Biochemist: The binder covers a helical surface of a DUF4351 domain-containing protein from Cyanobacteriota, where nonpolar side chains lie among charged ones.

The target sequence is: MASIMHWMEEGREKGKHEQAVAMILHQLPWKIGAVKPYLQEEIEALSLSALEDLSIALLKFSDSNDLELWLERTARKIPLSVS

The starting minibinder, 94 residues long, is: SVEEVTEEMLRVFWEVLKEVEKKGLDKSVVGAANAVLLWFLNKPLSLESREVMTSKLAAFKEGIRSGALSTSEEALERGVEIAKEVKAIAEAEQ

Modelled complex:
Amino acid sequence: MASIMHWMEEGREKGKHEQAVAMILHQLPWKIGAVKPYLQEEIEALSLSALEDLSIALLKFSDSNDLELWLERTARKIPLSVS
Amino acid sequence: SVEEVTEEMLRVFWEVLKEVEKKGLDKSVVGAANAVLLWFLNKPLSLESREVMTSKLAAFKEGIRSGALSTSEEALERGVEIAKEVKAIAEAEQ
Repeated sequence: MASIMHWMEEGREKGKHEQAVAMILHQLPWKIGAVKPYLQEEIEALSLSALEDLSIALLKFSDSNDLELWLERTARKIPLSVS
Repeated sequence: SVEEVTEEMLRVFWEVLKEVEKKGLDKSVVGAANAVLLWFLNKPLSLESREVMTSKLAAFKEGIRSGALSTSEEALERGVEIAKEVKAIAEAEQ
């Protein structure tokens, strides 16, 4: 029973990630136009938490440079502590 | 119950989408509601926090419906504020 619940939770988390990616890639063109393939690949590689942060950050994007800068900051941002 | 609050959140989310379309606002305004929903669905949250988040999205919907948020710029700015508040609530529970 417990191991089945763990497998279900893992499957739900994978689905959450795919859903978050889809929602972000649907919204970005309204803010920055066509999303270049290498940027799409970087977004797909983000953690769920990073995708959640991006969902808010993208609301103020004006062009793809804003996305590139955000991704660069996110990739270099290593938590000094985890709360 | 969490199920009842979740059903209400989804209902309010769809109402935002409908109001944005009815008012002819830019579709990027929907992005704010998307952000709220991602934080609501994907974080471990108390019932109380879920109720607060739902109320905030409902207030956003009413602002669009009533005309208090009449332009895309006004609606988007308010939506960003609400999304940041929802994030802060979720993070406080971590």

How do they meet?

Structural biologist: Binder helix 2 lies across target Met23, Trp30, Glu52 and Ile56, while helix 4 meets target Asp53, Ile56, Leu59 and Lys60. All structures and binding effects here are computed estimates that still need experimental confirmation. Each candidate is compared with the parent, the best design so far.

Biochemist: Does K43E reduce the binder's hold on the target?

Structural biologist: Yes, the predicted hold is greatly reduced. Binder Lys43, in the loop after helix 2, forms a salt bridge with target Glu52. With glutamate there, no reliable binding arrangement emerges, plausibly because two negative charges repel. The starting design remains the parent.

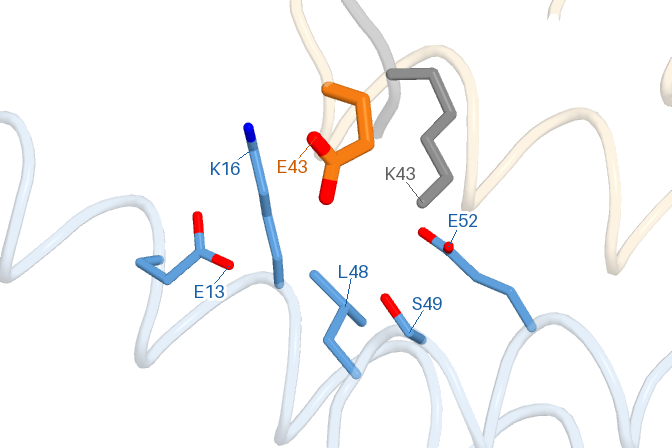
K43E is overlaid on the parent's pose near target Lys16 and Glu52, with the old side chain gray, the new one orange and target residues blue. Each close-up shows one of several predicted models, with close polar atoms joined by dashes; a bond that most other predictions lack is treated as absent in the text.

Biochemist: True or false: relative to the parent, K27L would favor binding.

Structural biologist: False; it is predicted to disfavor binding strongly. Binder Lys27, on helix 2, rests against target Trp30. Leucine might seem a natural partner for an aromatic ring, yet this candidate cannot be placed with confidence, and the contacts do not reveal why.

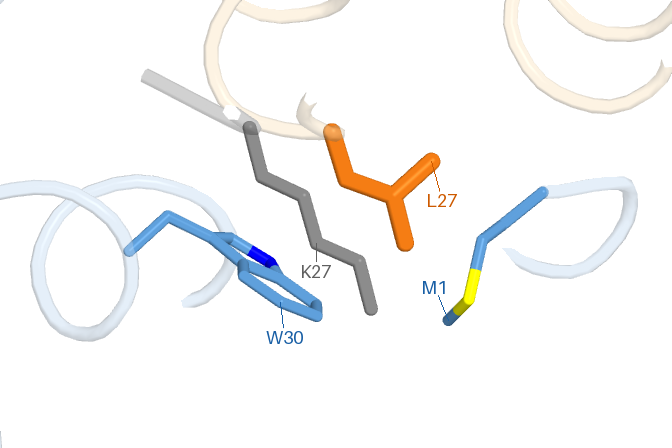
K27L is shown with target Met1 and Trp30.

Biochemist: Is the binder worse than the parent after W39I?

Structural biologist: No, it is predicted to bind better. Binder Trp39, on helix 2, touches target Glu52 and Ile56 and hydrogen-bonds to the Glu52 backbone. Isoleucine keeps only the packing against Glu52, but binder Asn34, Leu41 and Lys84 now reach target Gln27, Trp7 and Ile56, respectively. Lys84 also escapes the like charge of target Lys60, although binder Lys87 leaves Ile56. The smaller side chain may let the helices settle better. W39I is carried forward.

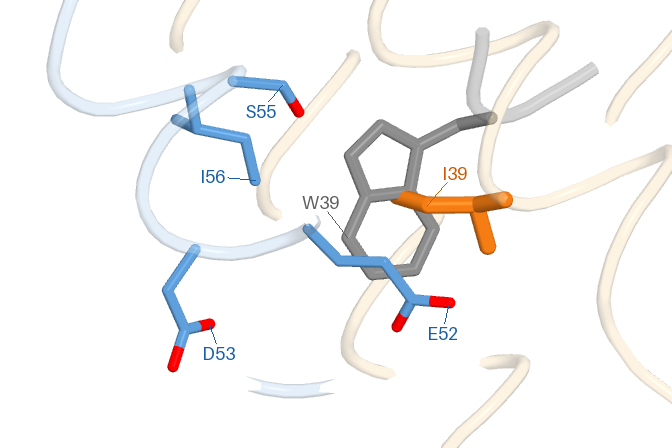
W39I is shown with target Glu52, Asp53, Ser55 and Ile56.

Biochemist: Would A32E disrupt binding?

Structural biologist: Yes, predicted binding is severely disrupted. Binder Ala32, on helix 2, just grazes target Leu59, and the glutamate candidate has no dependable placement. A larger, charged group probably fits poorly beside that nonpolar side chain, so alanine stays.

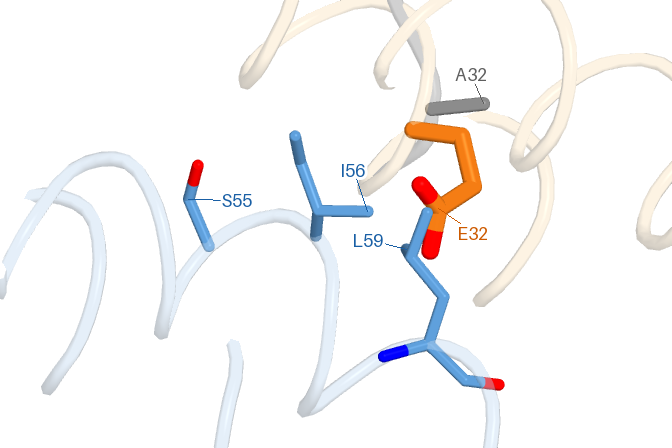
A32E is overlaid on the parent's pose beside target Ser55, Ile56 and Leu59.

Biochemist: Does A35L+K84F loosen the hold?

Structural biologist: Yes, the computed hold is far weaker. In the parent, Ala35 on helix 2 sits against target Ser55, and Lys84 on helix 4 against target Ile56. The candidate yields no convincing complex. Added bulk may crowd the interface, but neither substitution can be blamed individually.

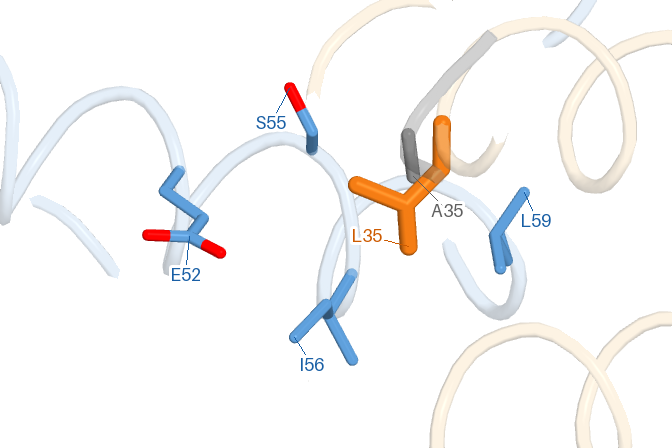
A35L is shown with target Glu52, Ser55, Ile56 and Leu59.

Biochemist: True or false: K27I would favor binding.

Structural biologist: False; it is expected to disfavor binding. Isoleucine touches target Trp30 as lysine does, but binder Leu10 loses target Met8, and binder Leu41 loses target Trp7. A branched side chain here may shift the binder at the expense of packing elsewhere. Lys27 stays.

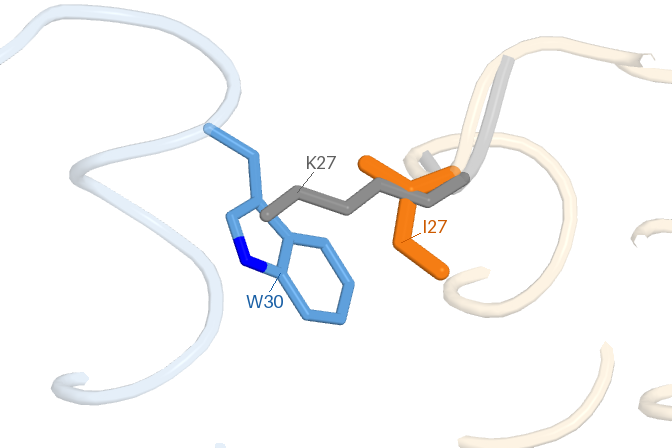
K27I is shown beside target Trp30, with the parent overlaid on the candidate's pose.

Biochemist: Does K43N make this a worse binder?

Structural biologist: No, it binds far better in the prediction. The loop's salt bridge to target Glu52 becomes a hydrogen bond from asparagine, and binder Lys87 gains a hydrogen bond to target Ser49. A positive charge is apparently unnecessary at position 43, where a short, neutral donor may suit the spacing better. K43N joins W39I in the parent.

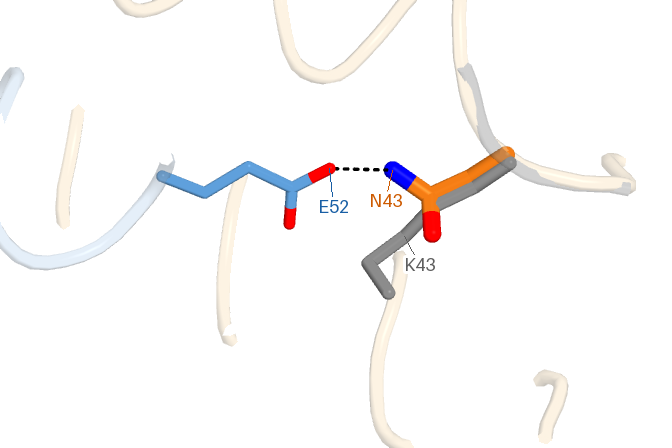
K43N is shown with target Glu52.

Biochemist: Would N42V disrupt binding?

Structural biologist: Yes, modelled binding is impaired. Binder Asn42, at the end of helix 2, lies against target Lys16 and Leu48. Valine keeps both and adds Glu52, while binder Leu10 gains target Met5. However, binder Asn34 loses target Met23, and binder Leu38 loses Glu52. A polar amide may suit these partly charged surroundings better, and Asn42 is retained.

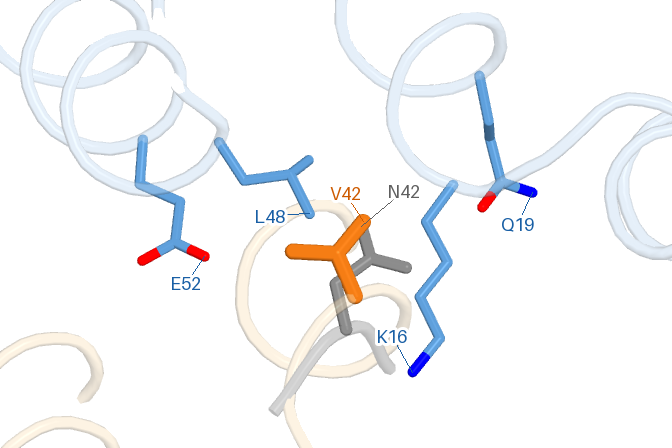
N42V is shown with target Lys16, Gln19, Leu48 and Glu52.

Biochemist: Does W14Q+G31Y reduce the hold on the target?

Structural biologist: No, the predicted hold becomes firmer. On helix 1, binder Trp14 touches target Met1 and Met5, whereas glutamine has no lasting contact. On helix 2, binder Gly31 only brushes target Gln27 and Leu59, whereas tyrosine lies against Gln27 and Trp30. Binder Ala32 also settles onto Leu59, though binder Asn34 stops packing against Gln27. The new ring plausibly fills a gap, but the gain belongs to the pair, and both are carried forward.

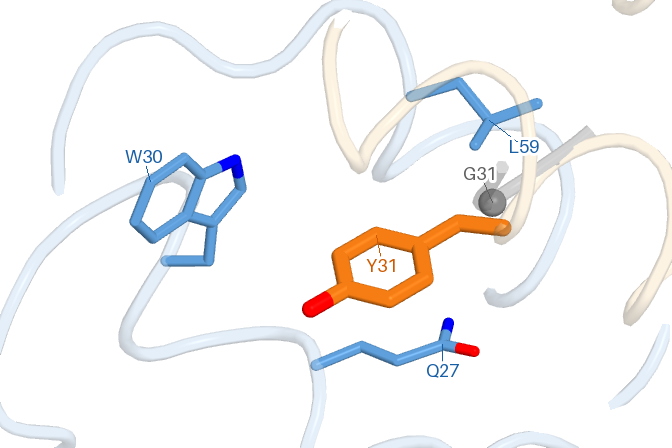
G31Y is shown with target Gln27, Trp30 and Leu59.

Biochemist: True or false: against this new parent, K27R+N43L would favor binding.

Structural biologist: False; computed binding is much poorer. Arginine preserves the contact with target Trp30, but leucine cannot make asparagine's hydrogen bond to target Glu52 and scarcely reaches it or Lys16. Binder Asn34 also loses target Met23 and its hydrogen bond to Gln27, and binder Lys87 comes off target Ile56. The missing loop bond is a reasonable suspect, although arginine may contribute.

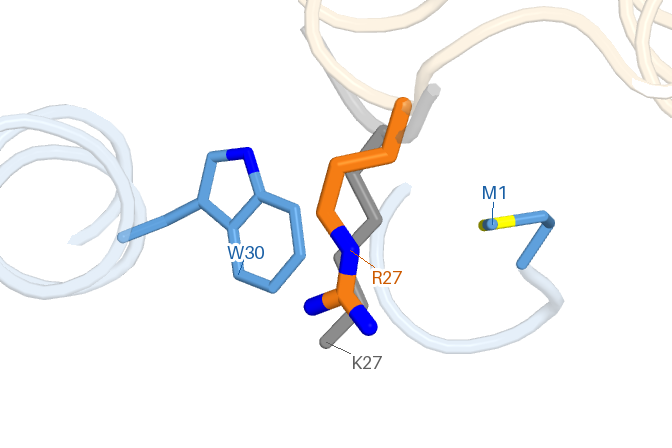
K27R is shown with target Met1 and Trp30.

Biochemist: Is the binder worse after A32I+N42G?

Structural biologist: Yes, it is predicted to bind worse. Isoleucine keeps alanine's contact with target Leu59, but glycine hardly reaches target Lys16 and Leu48, which asparagine covers. Binder Lys87 again loses target Ile56. Glycine removes packing and may loosen the helix end, though its effect cannot be separated from that of the extra bulk at position 32.

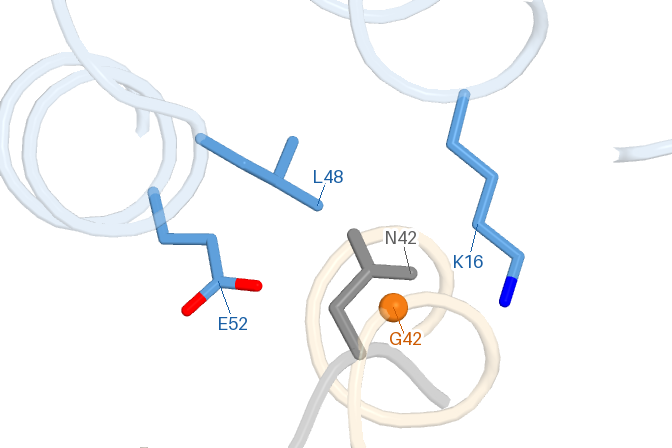
N42G is shown with target Lys16, Leu48 and Glu52.

Biochemist: Would Y31R disrupt binding?

Structural biologist: Yes, the expected disruption is large. Arginine still meets target Gln27 and Trp30, but binder Ala32 loses target Leu59, and binder Asn34 loses target Met23 and its hydrogen bond to Gln27. Reaching the same neighbors seems insufficient: the rigid ring may seat helix 2 in a way that a flexible, charged chain cannot. Tyr31 stays.

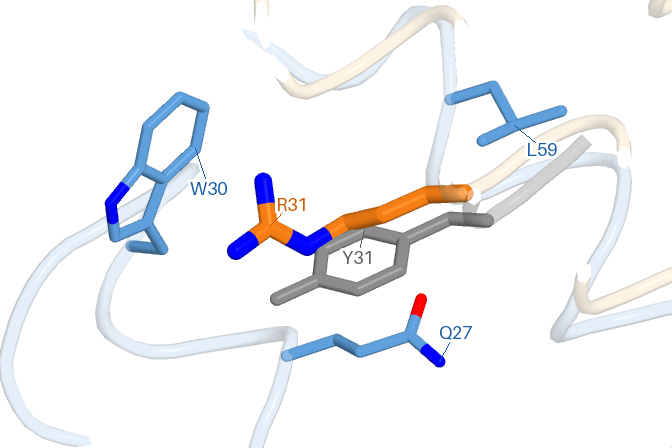
Y31R is shown with target Gln27, Trp30 and Leu59.

Biochemist: Does F13Y weaken the hold?

Structural biologist: No, the predicted hold is about the same. Neither phenylalanine nor tyrosine at this helix 1 position makes a persistent target contact, so the added hydroxyl presumably has little to offer the interface. The parent keeps Phe13.

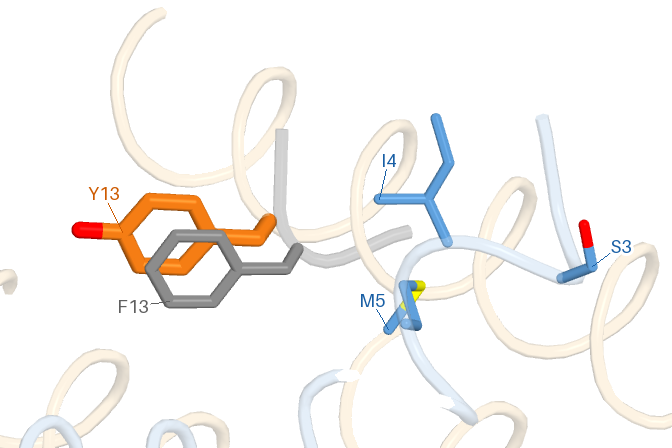
F13Y is shown with target Ser3, Ile4 and Met5.

Biochemist: True or false: Q14V+L38I would favor binding.

Structural biologist: False; the pair is predicted to disfavor it. Binder position 14 has no stable target contact either way. Binder Leu38, on helix 2, spans target Ile4, Ala20, Met23 and Glu52, while isoleucine retains only Met23 and Glu52. The hydrogen bond from binder Asn34 to target Gln27 also disappears. Branching nearer the backbone may fit this patch less well, though valine could share the blame.

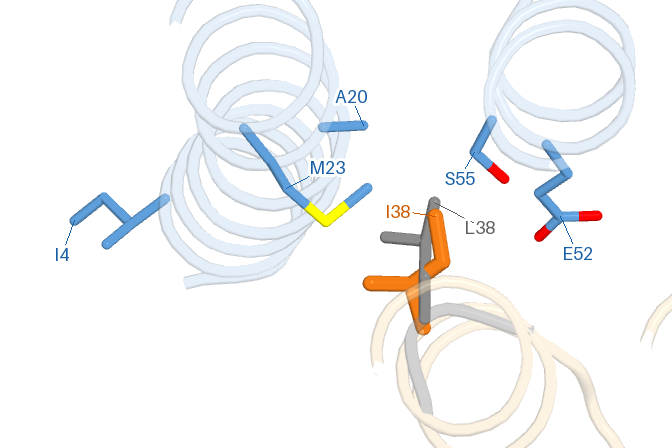
L38I is shown with target Ile4, Ala20, Met23 and Glu52.

Biochemist: Is the binder worse than the parent with K87Q?

Structural biologist: Yes, it is modelled to bind far worse. Binder Lys87, on helix 4, forms salt bridges with target Glu52 and Asp53, hydrogen-bonds to the side chain and backbone of Ser49, and leans on Ile56. Glutamine keeps Ile56 and offers a hydrogen bond to Asp53, but a neutral amide probably cannot replace that charged network. Binder Ala32 also loses target Leu59, and binder Asn34 its bond to target Gln27.

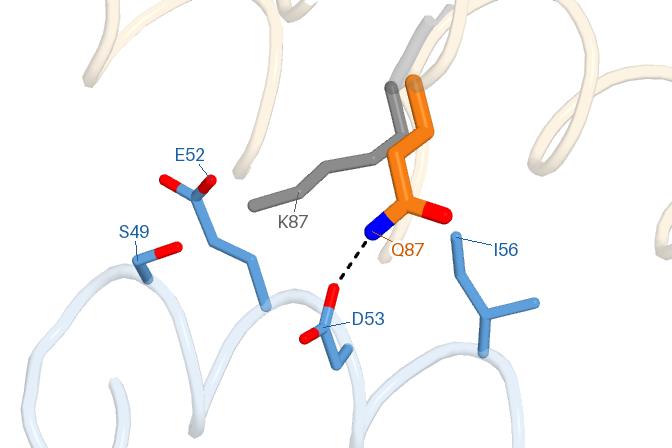
K87Q is shown with target Ser49, Glu52, Asp53 and Ile56.

Biochemist: Would K87L disrupt binding?

Structural biologist: Yes, predicted binding falls sharply. Leucine preserves the packing against target Ile56 but none of lysine's salt bridges or hydrogen bonds, and binder Ala32 again loses target Leu59. Together with the glutamine result, this suggests that the acidic patch needs a positive partner.

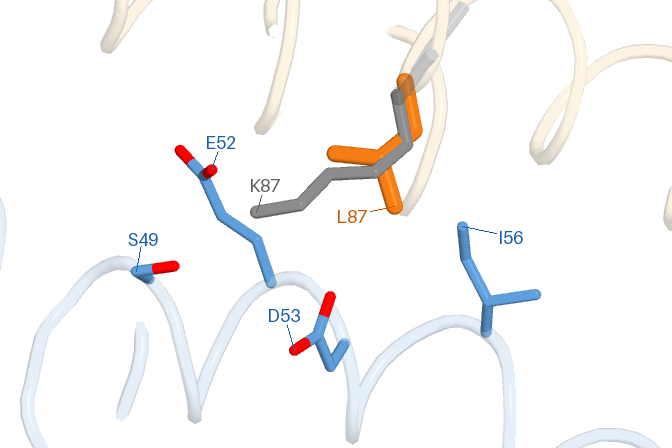
K87L is shown with target Ser49, Glu52, Asp53 and Ile56.

Biochemist: Which candidate ranks best overall?

Structural biologist: The one carrying W14Q+G31Y+W39I+K43N. It is predicted to bind far better than the starting design, with a confidently modelled interface.

Its sequence is: SVEEVTEEMLRVFQEVLKEVEKKGLDKSVVYAANAVLLIFLNNPLSLESREVMTSKLAAFKEGIRSGALSTSEEALERGVEIAKEVKAIAEAEQ

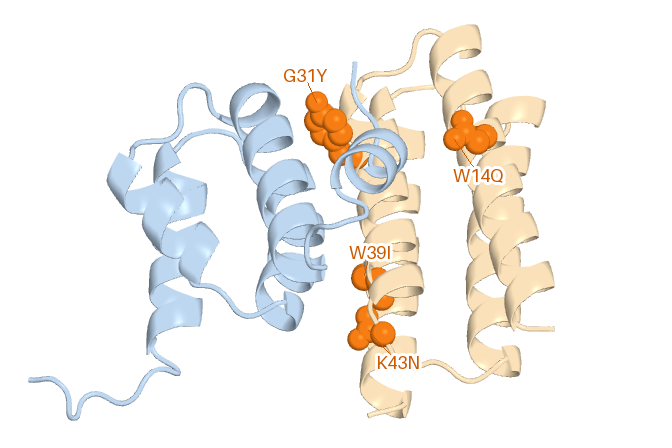
The whole final complex is shown with the target pale blue, the binder pale orange and the side chains of W14Q+G31Y+W39I+K43N as orange spheres.

Biochemist: What does this target want from a binder?

Structural biologist: The predictions favor an interface carried by helices 2 and 4. Around target Glu52 and Asp53, they favor a positive lysine at binder position 87, a neutral hydrogen-bond donor at 43, and isoleucine over tryptophan at 39. Along helix 2, they favor Lys27 and an aromatic Tyr31 against target Trp30, and a polar Asn42 beside target Lys16 and Leu48. Small alanines at 32 and 35 and leucine at 38 also look worth keeping, although the evidence for 35 and 38 comes only from paired substitutions.

They disfavor glutamate at 32 or 43, leucine or isoleucine at 27, arginine at 31, valine at 42, and removing the charge at 87. Several poorer candidates keep their local contacts while losing others farther away, so each side chain is best judged by how the whole binder sits on the target.